The target is a WbqC family protein from a Paludibacteraceae bacterium.

Target sequence: MMTGSVAYFSSAYLAPVAYWKAFLACKEACLDLNEHYVKQTYRNRCRIMTANGVMDLAVPVLRTGKAAMRDVRVSYTVDWQKQHWRAIEAAYNSTPFFEYYRDDFEPIYSKRETFLVDINCRLAEVVTDLLQIDKRMSLIPEYKAEFQDGELDLRSLFSPKKVSEESAQTYYQVFSDRFGFVPNLSIVDLLFNMGPESIFVLMPNLLK

Starting antibody Fv, with heavy (HC) and light (LC) chains each numbered sequentially: VH: QVQLQQSRAELARPGASVKMSCKASGYDFTRYAMQWVKQRPGQALEWIGYIQLLIGDTKNNQKFKDKATLTADKSSSTAYMQLSSLTSDDSAVYYCARKDRRLLYWGQGTTLTVSS VL: DIVLTQSPAILSVTPGDSVSLSCRASQSVFTLLHWYQQRSHESPRLLITYVDELQSGIPSRFSGNGSGTDFTLNINSVETEDFGMYFCQQTVQQPLTFGGGTKLEIK

This is the structural model for those sequences.
């Protein structure tokens, strides 16, 4: 179903595993930066697993009315970069691949970008590089208001408020002896635990 | 020391095929994708495609879809590119390159000359 | 495809001059814009990633700025080793594309 589809995505901050599975599965992926920003979504937040359970990380944004995603500005009144990086480091420093990947992520948490989409796009590029793939989303020129057969609107599908009851393919998680396997966390949970083999979780058909 | 050693210059006739190699050393070959880039004299670099070396998946620029075939031999840590149905427009220097974090390692290039 | 237009095509200077090289994208590439140097008969060399992040071992006389569609590579006090070709590259979407280049040559 997904393999023949053109799928439309929102920009997301360290998007969840399910977002990445959909991205890799679709025929063509399109990124809509002209949609309005929606609060309380993965557009500015992610979920990680810590020694104390699931933790939300949210990039604070300035209030600018009904801004398009491309125009959303990041707030630096709180040192969220330090807070997020400390949380990620504390959560994942004991995983097999954190020490190998930390230098790719850390610069993004020390350089202030004006726009949320610049942060999201740069993090997504790091993820694709670590997965050894070069698939990219196509930027669409205008807001996509209507959808035809063979087009999928995924811009609202991946939400922290929506429970994904996917029979998720499990993978190694450093805290699973305490919490069991927790599905659909941020892509960094998969990357730091599984490293190069993360691609087999994201594209299970490769294991036939 | 990461090193990418490319095969020597090639001379070919129009309509032929050529297979050039990129031998990697100094790292775990399967942990990084190998990219291929074309450069005609005095012209811009063109991305040809990549091969993901853990799973063997490839992606080509649509321009090179039927021109270039990317393969690899894990046991010899060597990536290959085959160019088919050669024309004079295929005369160029071809580079292999590997990305590691924020570094990009390049081979020395293989010059292909297609002459009638 | 995203087209990167570099100007000027040729820039003739004397060592010690300071120069700016332009790269303009046909659509926003955000900050996913990178700069390469290629000296005669050499492989390309990555200078700057993400607009302004200098690669290890690259002299501080190189710097970059810009965002969106307009980007600049700056070379303060050009040295003889700096002559050659300079390319910009976008990595926001496939196909990954390079600019046509600016040749920096001795006057």
């Amino acid at each position: 179903m997904m393999t023949g589809s053109v799928a439309y995505f929102s920009s997301a901050y360290l998007a969840p595993v399910a977002y990445w599975k959909a991205f890799l599965a679709c025929k063509e992926a399109c990124l809509d930066l002209n949609e309005h920003y929606v609060k309380q979504t993965y557009r500015n937040r992610c979920r990680i697993m810590t020694a104390n359970g699931v933790m939300d990380l949210a990039v604070p944004v300035l209030r600018t009315g009904k801004a398009a995603m491309r125009d959303v500005r990041v707030s630096y009144t709180v040192d969220w970069q330090k807070q997020h990086w400390r949380a990620i480091e504390a959560a994942y420093n004991s995983t097999p691949f954190f020490e190998y990947y930390r230098d790719d992520f850390e610069p993004i948490y020390s350089k202030r970008e004006t726009f949320l989409v610049d942060i999201n796009c740069r993090l997504a590029e790091v993820v694709t590089d670590l997965l050894q793939i070069d698939k990219r989303m196509s930027l669409i020129p205008e807001y996509k208001a209507e959808f035809q057969d063979g087009e999928l609107d995924l811009r609202s599908l991946f939400s922290p408020k929506k429970v994904s009851e996917e029979s998720a393919q499990t993978y190694y998680q450093v805290f699973s002896d305490r919490f069991g396997f927790v599905p659909n966390l941020s892509i960094v949970d998969l990357l730091f635990n599984m490293g190069p083999e993360s691609i087999f979780v994201l594209m299970p058909n490769l294991l036939k | 020391q990461v090193q990418l050693q490319q095969s020597r210059a090639e001379l070919a006739r129009p309509g032929a095929s050529v297979k050039m190699s990129c031998k990697a050393s100094g790292y775990d070959f399967t942990r990084y994708a190998m990219q291929w880039v074309k450069q005609r004299p005095g012209q811009a670099l063109e991305w040809i495609g990549y091969i993901q070396l853990l799973i063997g998946d490839t992606k080509n620029n649509q321009k090179f879809k039927d021109k270039a075939t990317l393969t690899a031999d894990k046991s010899s840590s060597t990536a290959y590119m085959q160019l088919s149905s050669l024309t004079s427009d295929d005369s160029a220097v071809y580079y292999c390159a590997r990305k590691d974090r924020r570094l990009l390692y390049w081979g020395q290039g293989t010059t292909l000359t297609v002459s009638s | 495809d995203i087209v990167l237009t570099q100007s000027p095509a040729i820039l003739s200077v004397t060592p010690g001059d300071s120069v700016s090289l332009s790269c303009r994208a046909s659509q926003s590439v955000f900050t996913l814009l990178h700069w390469y140097q290629q000296r005669s008969h050499e492989s390309p060399r990555l200078l700057i990633t993400y607009v302004d992040e200098l690669q290890s071992g690259i002299p501080s006389r190189f710097s970059g700025n810009g965002s969106g569609t307009d980007f600049t590579l700056n070379i303060n006090s050009v040295e003889t080793e700096d002559f050659g070709m300079y390319f910009c590259q976008q990595t926001v979407q496939q196909p990954l594309t390079f600019g046509g280049g600016t040749k920096l040559e001795i006057k």

All structures and binding outcomes here are computed, not measured.

## Mutant 1: HC Gln52→Asn, LC Thr31→Asn

HC Gln52 hydrogen-bonds to the backbone of target Leu131 and rests against Gln132, while LC Thr31 only grazes target Glu113 and Asp118. With both changed to Asn, the mutant ranks worse than the starting design, which remains the template.

HC Asn52 bonds to the target's Gln132 backbone instead, and LC Asn31 to Glu113, but HC Tyr32 loses its backbone bond to Gln132. Such losses may outweigh the gains, though neither substitution is tested alone.

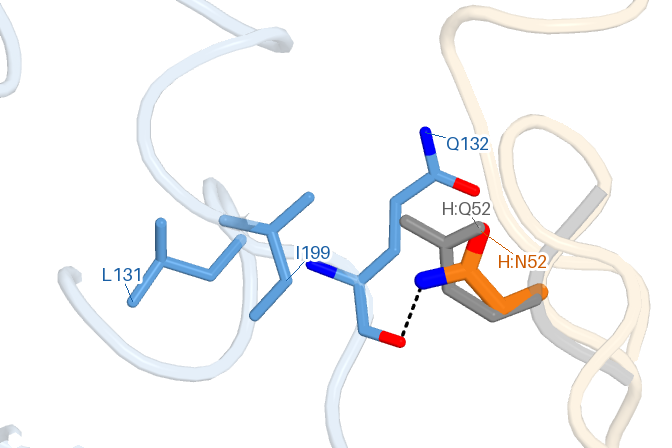
HC Gln52→Asn near target Leu131, Gln132 and Ile199, with the old side chain gray, the new one orange and target residues blue. Only one of the repeated predictions is pictured each time, with dashes for its possible hydrogen bonds; the discussion ignores those that don't recur across predictions.

## Mutant 2: HC Tyr50→His

HC Tyr50 lies against target Ile133 and Asp134 and hydrogen-bonds to the latter's backbone. His leaves predicted affinity about the same, so Tyr stays.

The smaller ring still touches Asp134 and bonds to the target's Gln132 backbone, plausibly an even trade.

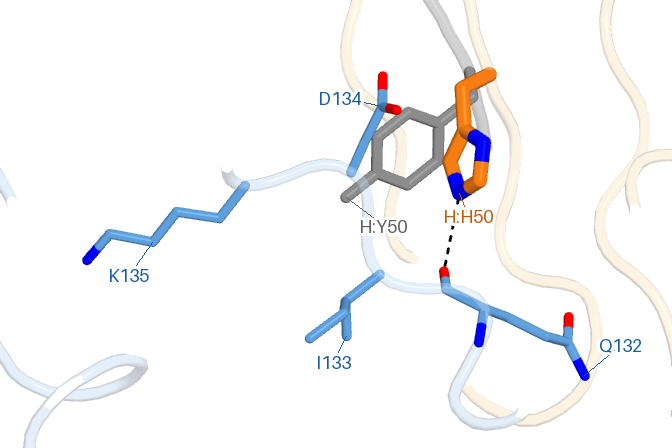
HC Tyr50→His beside target Gln132, Ile133 and Asp134.

## Mutant 3: LC Phe30→Leu

In CDR-L1, LC Phe30 covers a mostly hydrophobic patch of target Leu33, Val117, Asp118 and Leu139. The Leu mutant ranks far better and becomes the template.

Leu settles against target Cys121 and gives up Phe's broader contacts. A compact, branched side chain may fit more comfortably, but the contacts alone don't explain so large a gain.

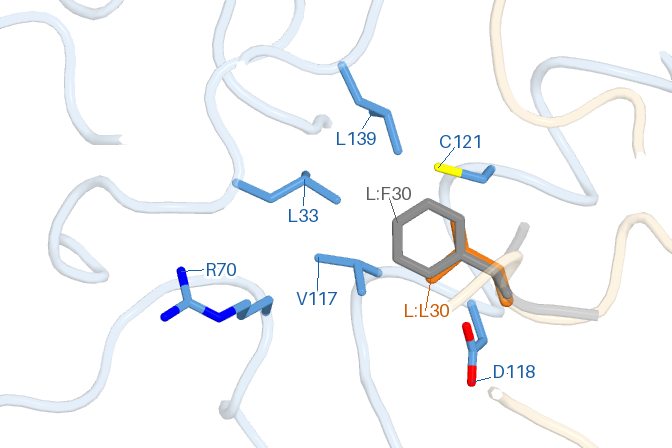
LC Phe30→Leu among target Leu33, Val117, Asp118, Cys121 and Leu139.

## Mutant 4: HC Leu104→Ile

HC Leu104, in CDR-H3, has no lasting contact with the target. Changing it to Ile is computed to be favorable, and the substitution is carried forward.

Ile makes no lasting contact either. Elsewhere, HC Arg31 gains a hydrogen bond to the target's Pro196 backbone, and LC Thr31 meets target Asp118. The effect is presumably indirect, perhaps through β-branching that shapes the loop.

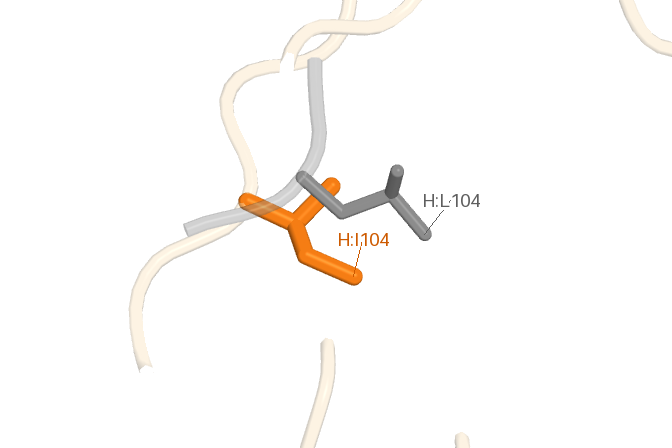
HC Leu104→Ile, with no target residue near enough to show.

## Mutant 5: HC Ala33→Arg, LC Gln93→Val

HC Ala33 just brushes target Asp134, and LC Gln93 hydrogen-bonds to the target's Leu139 backbone. Predicted affinity is far lower with this pair, and neither is kept.

Arg forms a salt bridge with target Asp129 and bonds to Gln132 and Ile133, but also approaches the positive Arg136. Val has no polar side chain to keep the Leu139 bond. Repulsion, the missing bond or both could be responsible.

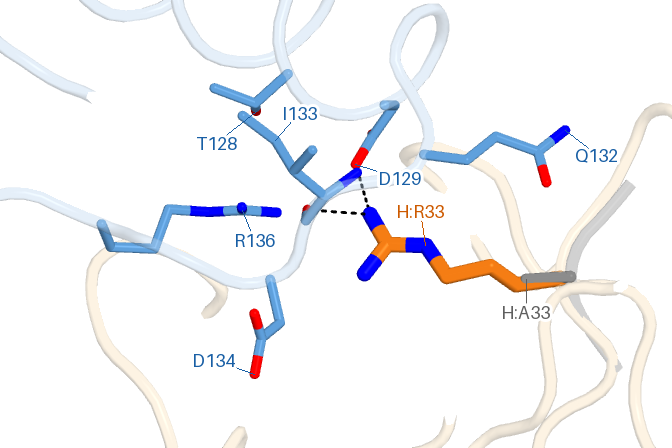
HC Ala33→Arg near target Asp129, Gln132 and Arg136, with the old binder overlaid on the new pose.

## Mutant 6: HC Arg31→Tyr

HC Arg31, in CDR-H1, leans on target Pro196 and bonds to its backbone. Tyr ranks about level with it, leaving the template unchanged.

The ring keeps the Pro196 contact and hydrogen-bonds to target Glu197. This suggests that either large side chain with a polar tip can serve here.

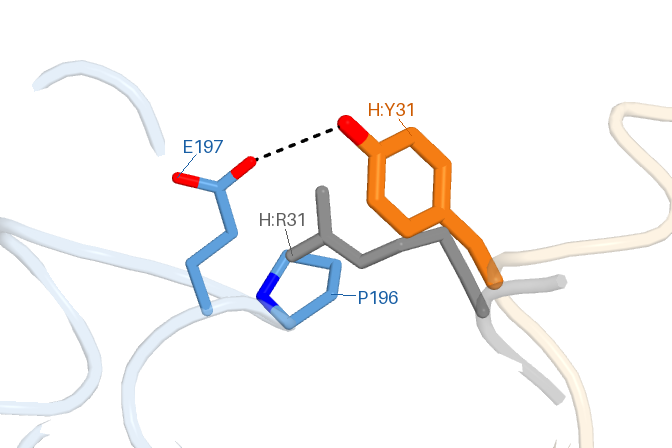
HC Arg31→Tyr by target Pro196 and Glu197, with the old binder overlaid on the new pose.

## Mutant 7: HC Ala33→His, HC Tyr50→Asn

Both original residues meet target Asp134, HC Ala33 only lightly. The double substitution is computed to be unfavorable and is dropped.

His and Asn each hydrogen-bond to Asp134, and His also to target Gln132, while HC Gln35 loses its bond to Asp134. Buried polar groups must shed water, and the new bonds may not repay that cost.

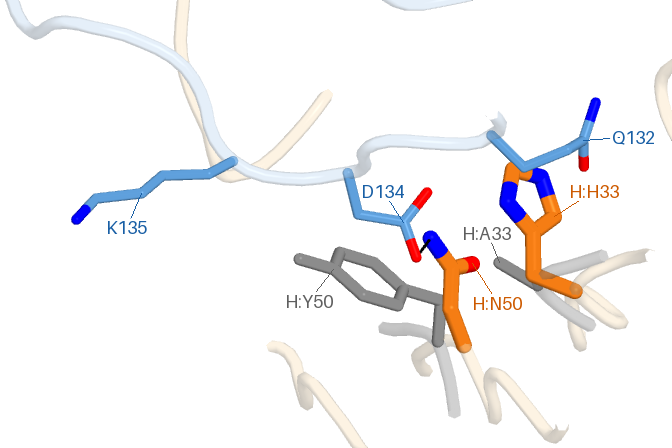
HC Ala33→His and HC Tyr50→Asn around target Gln132, Asp134 and Lys135.

## Mutant 8: LC Leu30→Met

In the current template, LC Leu30 nestles against target Leu33 and Cys121. Met ranks far worse, so Leu remains.

Met keeps both contacts and extends to target Val117 and Leu139, as Phe did. Heavy-chain contacts also shift, with HC Arg31 losing its bond to target Pro196. Possibly a longer side chain here changes how the whole Fv sits; touching more of the patch is no guarantee of a better prediction.

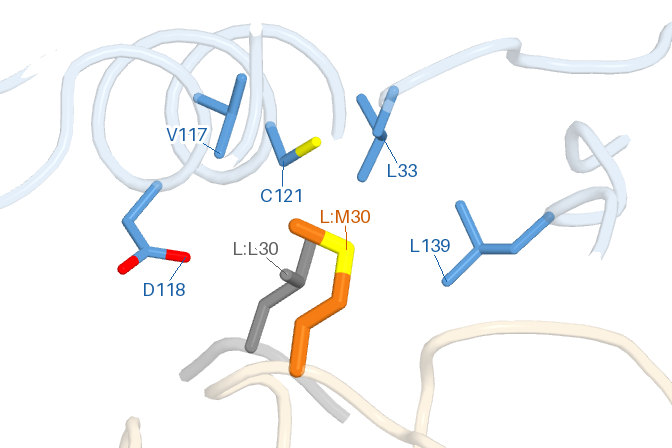
LC Leu30→Met with target Leu33, Val117, Cys121 and Leu139.

## Mutant 9: HC Gln52→Phe, LC Leu32→Tyr

HC Gln52 now hydrogen-bonds to the target's Gln132 backbone, and LC Leu32 sits against Glu125 on a target helix. With aromatics at both sites, predicted affinity is much lower, and the template stands.

The complex cannot be modelled reliably, so new contacts are unknown. Phe cannot make Gln's side-chain bond, and either ring might crowd the interface.

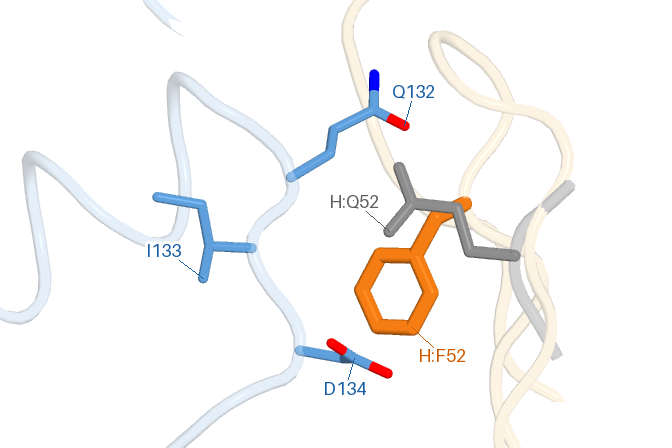
HC Gln52→Phe near target Gln132, Ile133 and Asp134.

## Mutant 10: HC Tyr50→His

This substitution returns on a template carrying LC Leu30 and HC Ile104, where HC Tyr50 rests on target Asp134. This time it ranks worse and is left out.

His bonds to target Asp134 and the Gln132 backbone, but the bonds from HC Gln35 to Asp134 and HC Arg31 to Pro196 disappear. Neither was lost in mutant 2, so the same swap may cost more in this background.

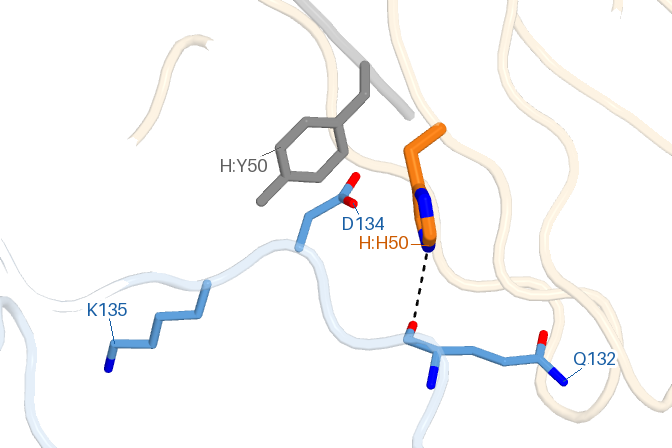
HC Tyr50→His alongside target Gln132, Asp134 and Lys135.

## Mutant 11: HC Lys99→Met, LC Gln93→Ser

HC Lys99 forms a salt bridge with target Asp129, close to the like-charged Arg136. LC Gln93 bonds to the target's Leu139 backbone. Replacing both is computed to be strongly unfavorable, and the mutant is discarded.

The Fv docks differently, with Met skimming target Pro141 and Ser holding no stable contact. The two lost interactions probably help set the orientation, though their shares can't be separated.

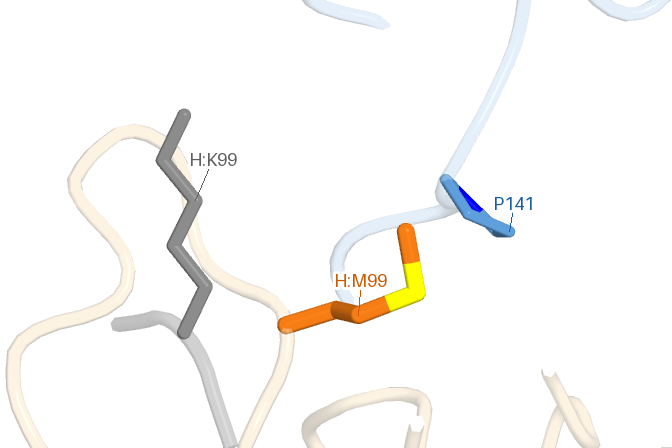
HC Lys99→Met near target Pro141, with the old binder overlaid on the new pose.

## Mutant 12: HC Ile55→Arg, LC Glu53→Arg

HC Ile55 tucks against target Ile133, Met203 and Leu206, while LC Glu53 forms a salt bridge with target Arg122. The double Arg mutant ranks far worse and is not retained.

No trustworthy pose emerges. Chemically, one Arg would bring charge into a hydrophobic patch and the other would turn attraction into repulsion, so either could do the damage.

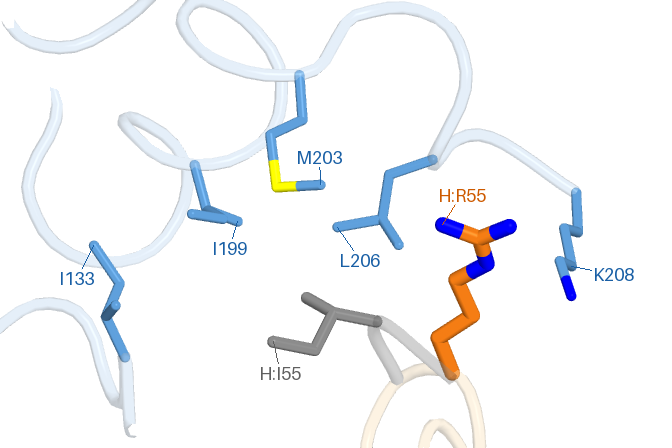
HC Ile55→Arg among target Ile133, Ile199, Met203 and Leu206.

## Mutant 13: HC Leu103→Lys, LC Gln94→His

HC Leu103 makes no persistent target contact. LC Gln94, in CDR-L3, bonds to the target's Asp134 backbone and lies against Arg136. Predicted affinity is higher, and both substitutions join the template.

His preserves Gln's interactions, and Lys finds no regular partner on the target. The contacts therefore don't explain the gain or show which substitution supplies it.

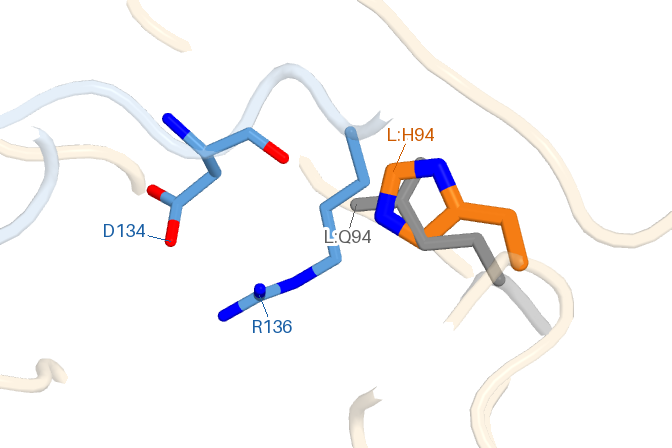
LC Gln94→His beside target Asp134 and Arg136.

## Mutant 14: HC Arg31→Leu, LC Thr31→Tyr

HC Arg31 engages target Pro196, and LC Thr31 touches target Asp118. Together the substitutions rank worse, so the template is retained.

Leu loses Pro196 and only grazes target Gln132. Tyr reaches target Glu113 and Arg122, while LC Tyr50 moves its hydrogen bond from target Glu125 to Asp129. Either the missing polar tip at HC position 31 or the light-chain rearrangement may account for the drop.

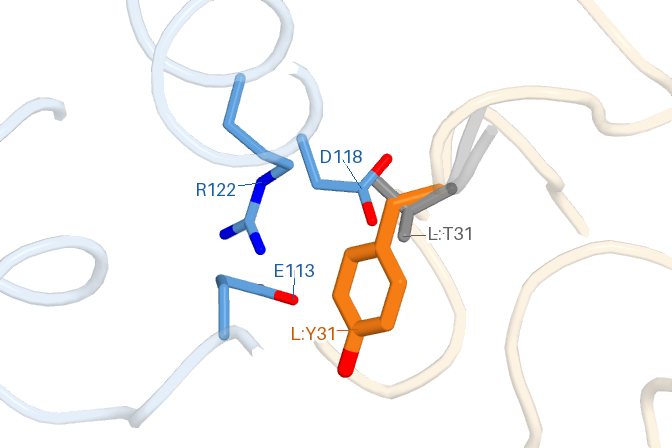
LC Thr31→Tyr near target Glu113, Asp118 and Arg122.

## What the predictions favor

The best design is mutant 13, which carries LC Phe30→Leu, LC Gln94→His, HC Leu103→Lys and HC Leu104→Ile. It ranks far better than the start, with a confidently modelled interface.

Final sequence: VH: QVQLQQSRAELARPGASVKMSCKASGYDFTRYAMQWVKQRPGQALEWIGYIQLLIGDTKNNQKFKDKATLTADKSSSTAYMQLSSLTSDDSAVYYCARKDRRKIYWGQGTTLTVSS VL: DIVLTQSPAILSVTPGDSVSLSCRASQSVLTLLHWYQQRSHESPRLLITYVDELQSGIPSRFSGNGSGTDFTLNINSVETEDFGMYFCQQTVQHPLTFGGGTKLEIK

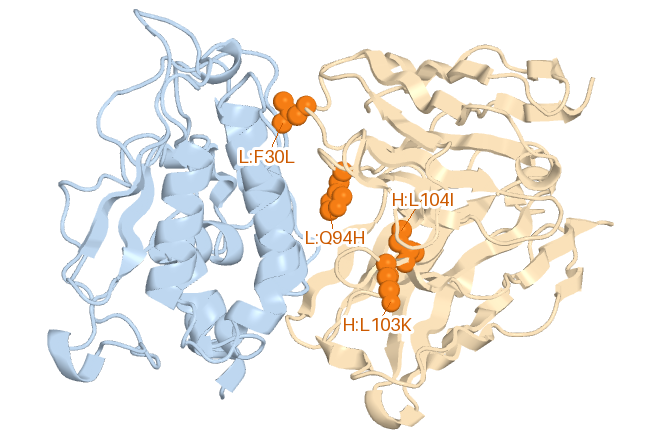
The final complex, with the target pale blue, the binder pale orange and side chains that differ from the start as orange spheres.

The predictions favor aliphatic side chains on two hydrophobic patches. At LC position 30, facing target Leu33 and Cys121, Leu is strongly preferred to Phe or Met. HC Leu54 and Ile55 cover the patch around target Ile199, Phe200 and Met203, though the evidence there is less direct.

The best model also matches charges, pairing HC Lys99 and Arg101 with target Asp129 and Asp104, and LC Asp52 and Glu53 with target Lys111 and Arg122. HC Gln52, LC Gln93 and LC His94 supply polar groups for the target's backbone. HC position 31 accepts Arg or Tyr, and HC position 50 is best left as Tyr. Residues without direct contact, such as HC Ile104, can matter too.

The predictions argue against longer side chains at LC position 30 and extra polar groups crowded around target Asp134. From paired substitutions only, they also discourage removing salt bridges, adding positive charge near target Arg136 or Met203, and placing aromatics at HC position 52 and LC position 32.